# Editing a minibinder against a Pseudomonas SocA domain protein

The chemical problem at this site is to cover a nonpolar patch on the target's helices while also satisfying a nearby polar, acidic tail. The target is a type II toxin-antitoxin system antitoxin SocA domain-containing protein from an unclassified Pseudomonas, and the sequence may represent only one domain. All structures and binding effects described here are computed, and none is measured.

Target sequence: MKNTLIEIINYIIAKHQPSKKISLSRLIKTIYLADWKESITNKKQITNIEWFFNLNGPYNSLILKESEKEKSIKITTTLTERGKKLTTLETTEEKKNHLDAETIKILDFVIEATKNKKHNDLVKLVASTYPVISSEKFHTLNLIKKAEEYKEYLDNTEAP

Starting binder, 85 residues: GEEERKKVKEMLTDLALFGADPPNLIKLAQKLTPEEVFEILEEIFGPETYKPSKRWKERFKEAYENSKKGLHLLLKEVAYYAEKQ

In the starting model, the binder's first helix and the following loop meet the nonpolar patch and its rim. Its fourth and fifth helices face the target's Tyr153 and the tail ending at Pro160.

## F18W/E77Q

F18W/E77Q is expected to make little difference against the starting design. In the binder's first helix, Trp18 meets the same target residues as Phe18 (Leu33, Phe109, Val110, Ala113, Thr114 and Leu125) and keeps the backbone hydrogen bond to the target's Trp36. In the fifth helix, Gln77 rests against the target's Pro160 as Glu77 does. The patch appears to accept either ring, and neither edit is kept.

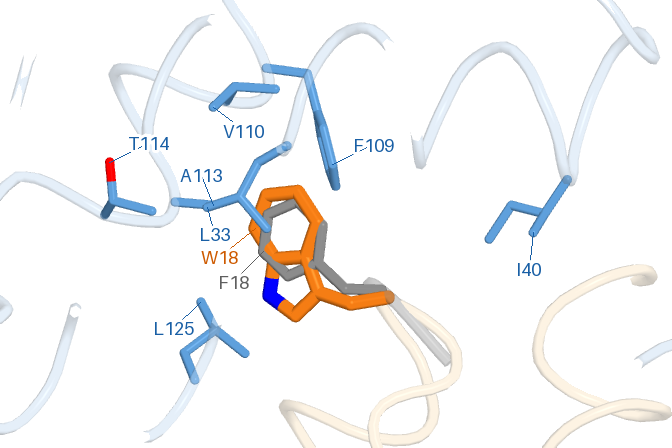
F18W is shown among the target's Leu33, Phe109, Val110 and Leu125, with the old side chain gray, the new one orange and target residues blue. Dashes in these pictures mark polar contacts in a single prediction; some don't hold up in repeat predictions, and the text doesn't count them.

## D21T/K76R

D21T/K76R comes out ahead in the prediction and becomes the best design so far. The binder's loop residue 21 keeps its backbone-to-backbone hydrogen bond with the target's Ser128. In the fifth helix, Lys76 lies against the target's Glu158, whereas Arg76 reaches Leu154 and hydrogen-bonds to Asn156. The binder's Tyr81 also gains a hydrogen bond to the target's Pro160 backbone. Arginine's broad polar tip may suit the tail, but removing the charge of Asp21 could also contribute.

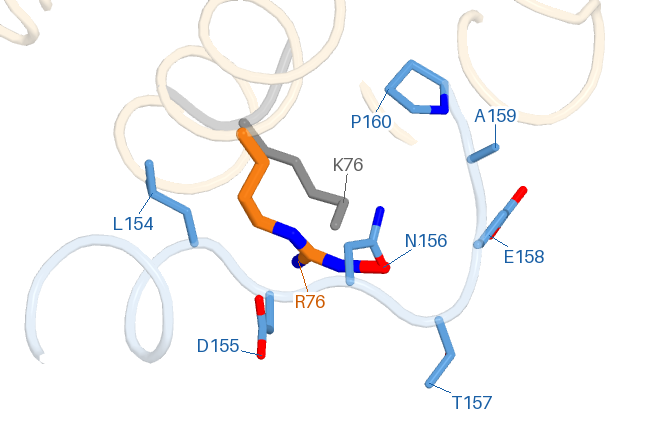
K76R is shown beside the target's tail, from Leu154 to Pro160.

## H72W

H72W is expected to hurt and is dropped. His72, in the binder's fifth helix, rests against the target's Tyr153 and hydrogen-bonds to its backbone. Tryptophan spreads farther, touching Tyr153 and Asn156 through Pro160, but lacks that bond. The binder's Arg55 and Arg59 lose their salt bridges to the target's Glu158, and its Trp56 leaves Pro160. The larger ring may displace the tail, trading a specific polar interaction for less useful contact.

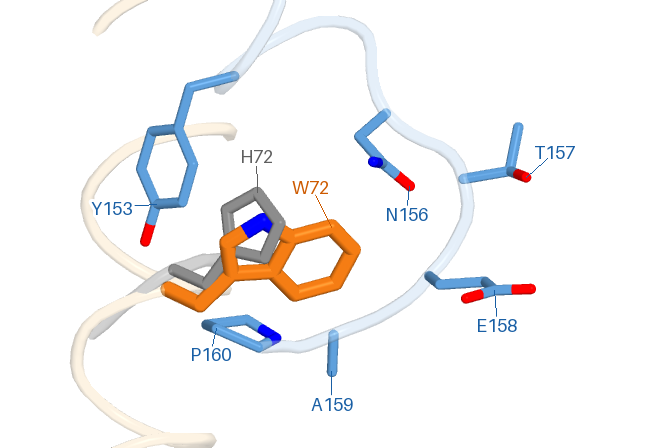
H72W is shown with the target's Tyr153 and Asn156 through Pro160.

## L75V/R76A

L75V/R76A comes out level with the best design so far and is not kept. In the binder's fifth helix, Val75 preserves leucine's contact with the target's Tyr153. Ala76 touches the target's Thr157 but gives up arginine's contacts with Leu154 and Asn156, while the binder's Ala79 picks up Leu154. The hydrogen bond from Arg76 therefore appears dispensable, at least in this combination.

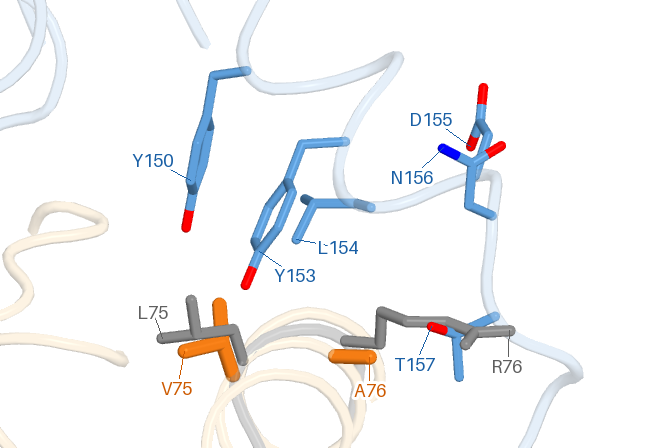
R76A and L75V are shown near the target's Tyr150, Tyr153, Leu154 and Thr157.

## P22L/Y81M

P22L/Y81M falls far behind in the prediction and is discarded. In the binder's loop, Leu22 still touches the target's Ser128, but lacks proline's backbone restraint. In the fifth helix, Met81 loses both the contact and the hydrogen bond that tyrosine makes with the target's Pro160. The binder's Arg76 also loses its bond to the target's Asn156. A looser loop, a less supported tail or both could be responsible.

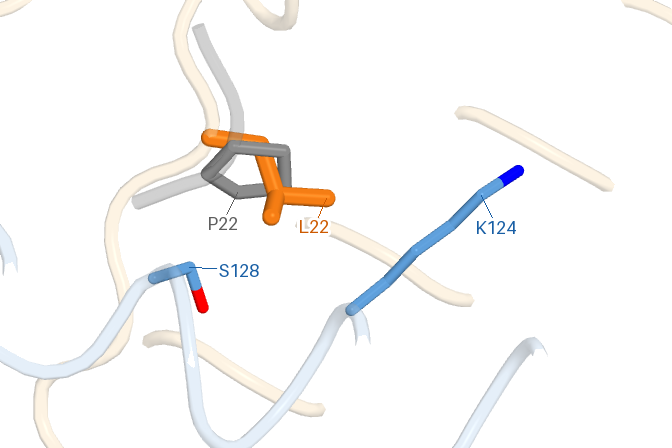
P22L is shown next to the target's Lys124 and Ser128.

## W56S/R76N

The prediction puts W56S/R76N far behind, so neither edit is kept. Serine in the binder's fourth helix loses tryptophan's contact with the target's Pro160, and the neighboring salt bridges to Glu158 disappear. The binder's Asn76 exchanges arginine's hydrogen bond with the target's Asn156 for one with the Leu154 backbone. Because alanine is tolerated at 76, the missing ring at 56 is a plausible cause, although the pair does not isolate it.

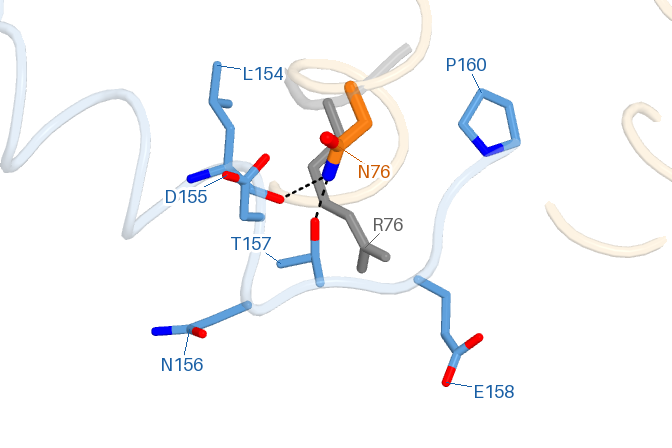
R76N is shown with the target's Leu154, Asn156, Glu158 and Pro160.

## D14G/H72Q

D14G/H72Q is expected to hurt greatly and is set aside. Asp14, in the binder's first helix, forms a salt bridge with the target's Lys117 and lies against Leu125. Glycine loses the bridge, only grazes Leu125 and tends to destabilize helices. The binder's Gln72 merely brushes the target's Tyr153 and Thr157, without histidine's hydrogen bond. Both ends of the interface lose a polar link, so the cost cannot be assigned to one edit.

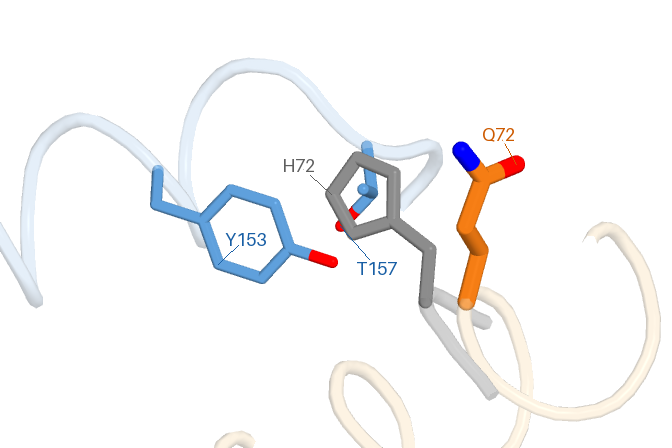
H72Q is shown near the target's Tyr153 and Thr157.

## L15F/R76I

L15F/R76I is expected neither to help nor to hurt, and is not carried forward. Leu15 in the binder's first helix only skims the target's Tyr150, while phenylalanine settles against Tyr150 and Leu154. The binder's Ile76 still touches the target's Leu154 and Asn156, without arginine's hydrogen bond. The added nonpolar contact may offset that loss, or both may matter little.

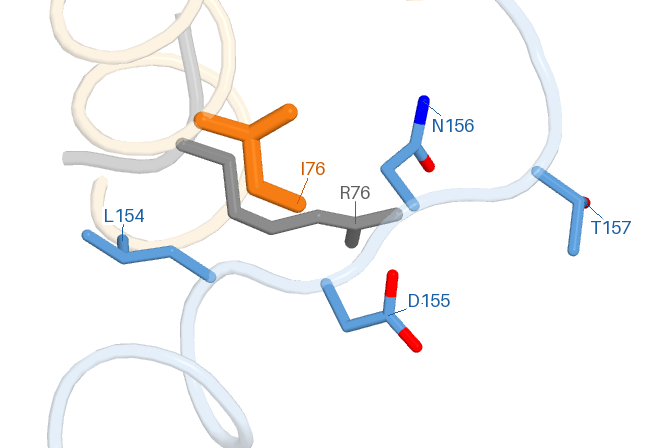
R76I is shown beside the target's Leu154 through Thr157.

## A20V/R59N

A20V/R59N comes out far behind in the prediction and is dropped. In the binder's loop, valine extends alanine's contact with the target's Ser128 to Leu125 and Thr129. In the fourth helix, the shorter, neutral Asn59 loses arginine's salt bridge to the target's Glu158, and the binder's Arg55 and Trp56 also release the tail. Either crowding in the loop or less positive charge near the acidic tail could explain the result.

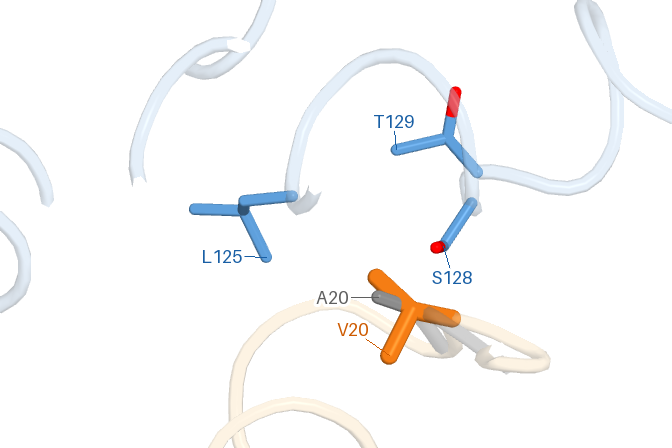
A20V is shown with the target's Leu125, Ser128 and Thr129.

## W56F/Y81F

W56F/Y81F leaves the prediction about even and is not kept. Neither new phenylalanine, in the binder's fourth and fifth helices, holds the original contact with the target's Pro160. The salt bridges to Glu158 and the hydrogen bond to Asn156 also vanish, and the binder's Glu10 nears the like-charged Asp121 of the target. The contacts do not explain this tolerance. They suggest that individual tail interactions are expendable, and that aromatic bulk may matter more within the binder.

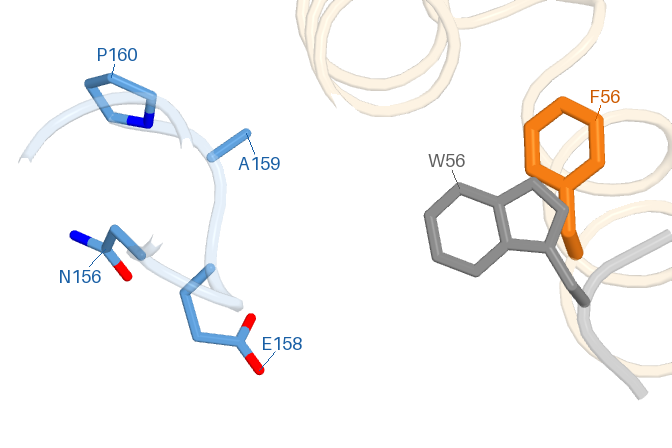
W56F is shown near the target's Asn156, Glu158, Ala159 and Pro160.

## E77P

E77P alone is expected to hurt severely and is discarded. The binder's Pro77 keeps only a glancing contact with the target's Pro160. Nearby, the binder's His72 loses its hold on the target's Tyr153, and Arg76 shifts from Leu154 to Thr157 and Glu158. Proline cannot donate a backbone hydrogen bond and probably distorts the fifth helix. Glutamine is tolerated here, which also points to helix shape rather than lost charge.

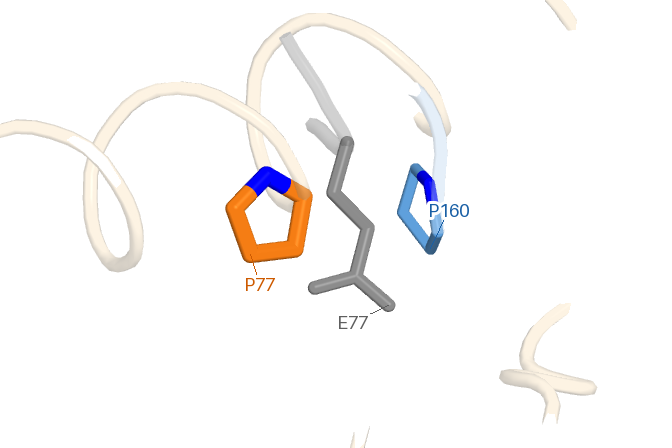
E77P is shown beside the target's Pro160.

## L75E

L75E is expected to help, and it gives the new best design so far. Glutamate in the binder's fifth helix retains leucine's contact with the target's Tyr153 and adds a hydrogen bond to it. The binder's His72 gains bonds to the target's Tyr153 and the Asn156 backbone. A carboxylate is a good partner for a tyrosine hydroxyl, which neither leucine nor valine can satisfy. The gain comes even though the fourth helix loses its links to the target's Glu158 and Pro160 in this model.

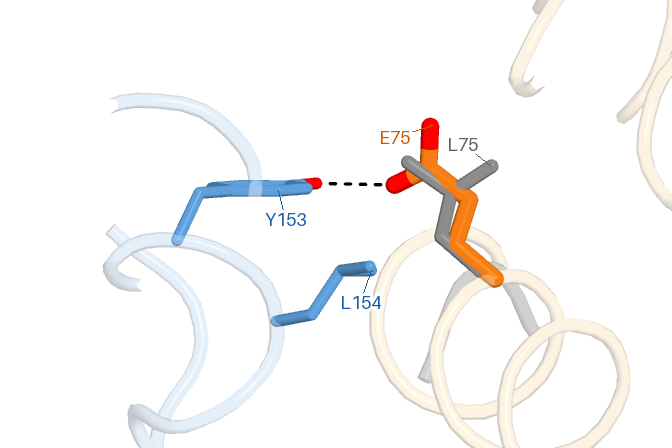
L75E is shown with the target's Tyr153 and Leu154.

## L17R/N66D

L17R/N66D comes out ahead of the best design so far in the prediction, and both edits are carried forward. In the binder's first helix, Arg17 keeps leucine's backbone hydrogen bond to the target's Lys37 and its contact with Phe109, and also reaches Ala113. Its long stem may cover the edge of the patch while its charge stays exposed. The binder's loop residue 66 makes no lasting target contact before or after, but an indirect contribution cannot be excluded.

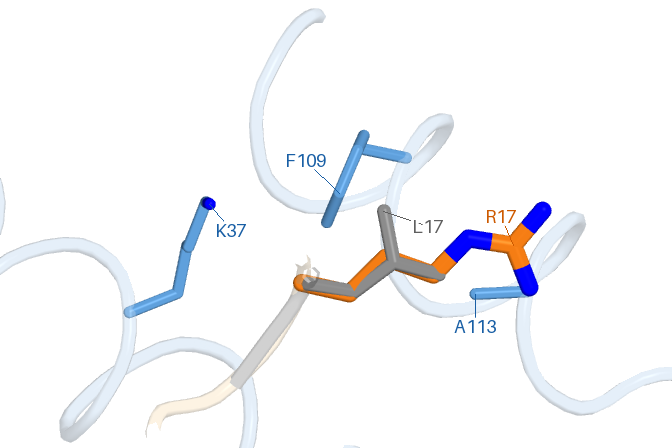
L17R is shown with the target's Lys37, Phe109 and Ala113.

## W56F

On its own, W56F has no clear effect on the prediction and is not kept. The binder's Trp56 touches the target's Pro160 again in the best design so far, and phenylalanine gives up that contact. As with the earlier pair, a smaller aromatic ring appears sufficient in the fourth helix.

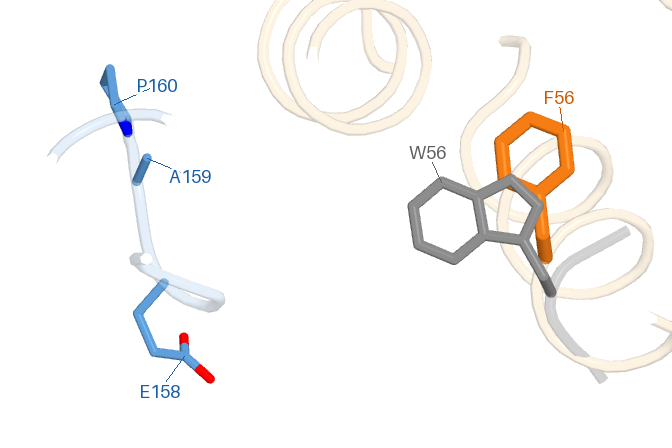
W56F is shown near the target's Glu158, Ala159 and Pro160.

## K57M

K57M comes out level in the prediction and is left out. Neither lysine nor methionine at this position in the binder's fourth helix engages the target consistently, which fits the lack of effect from removing the charge.

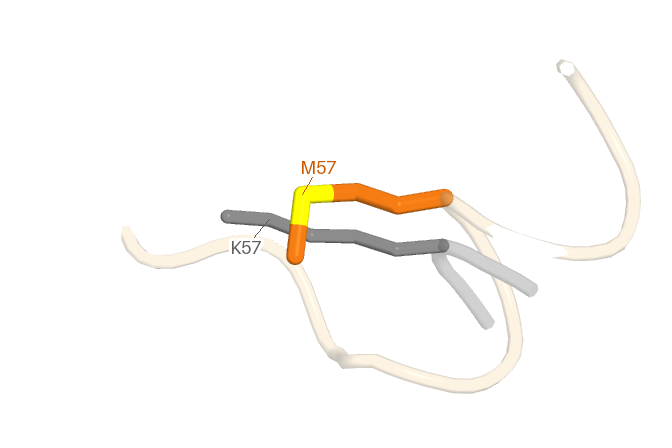
K57M is shown with no target residue close enough to draw.

## T33S/G70A

T33S/G70A is expected to change little and is not adopted. The binder's residue 33 lies in a loop and residue 70 in the fifth helix, and neither has a lasting target contact before or after. Alanine usually suits a helix better than glycine, but the pair shows no such benefit.

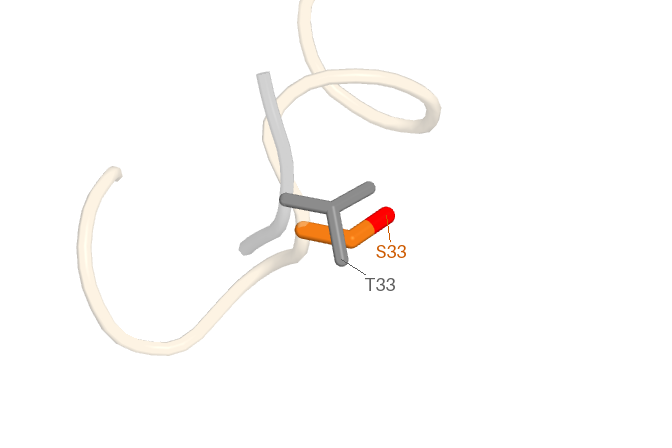
T33S is shown with no target residue close enough to draw.

## What this target wants from a binder

The best design overall carries L17R/D21T/N66D/L75E/K76R. It comes out far ahead of the start in the prediction, and its interface is modelled with confidence.

Final binder: GEEERKKVKEMLTDLARFGATPPNLIKLAQKLTPEEVFEILEEIFGPETYKPSKRWKERFKEAYEDSKKGLHLLEREVAYYAEKQ

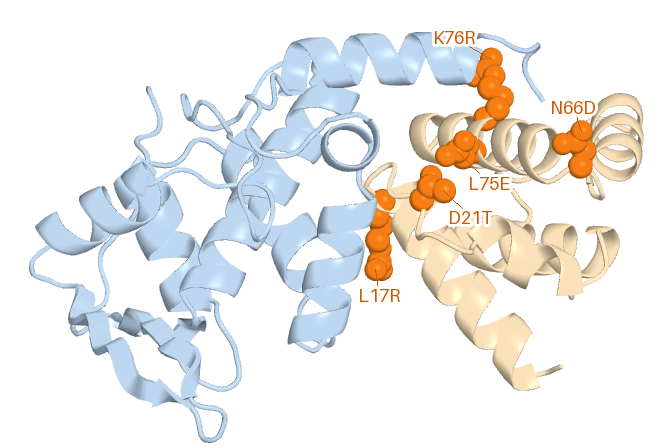
The final complex is shown with the target pale blue, the binder pale orange and the side chains that differ from the start as orange spheres.

At the nonpolar patch, the predictions favor an aromatic ring at binder position 18, flanked by Asp14 for the target's Lys117 and a long side chain such as Arg17 over Phe109 and Ala113. The favored binder loop keeps Ala20, Thr21 and Pro22 against the target's Ser128.

Around the target's Tyr153, they favor hydrogen-bonding partners. The binder's Glu75 is the only gain traced to a single edit, and histidine is the preferred residue of those tried at 72. Along the tail, the favored binder offers Arg55 and Arg59 to the target's Glu158, and Trp56, Tyr80 and Tyr81 to Pro160. Individual contacts there can be lost without penalty: phenylalanine is tolerated at binder positions 56 and 81, and position 76 accepts varied side chains.

The predictions argue against proline at binder position 77 and tryptophan at 72. On the less certain evidence of paired edits, they also discourage losing the aromatic rings at 56 and 81, removing the charges at 14 and 59, or replacing Ala20 or Pro22 with bulkier residues.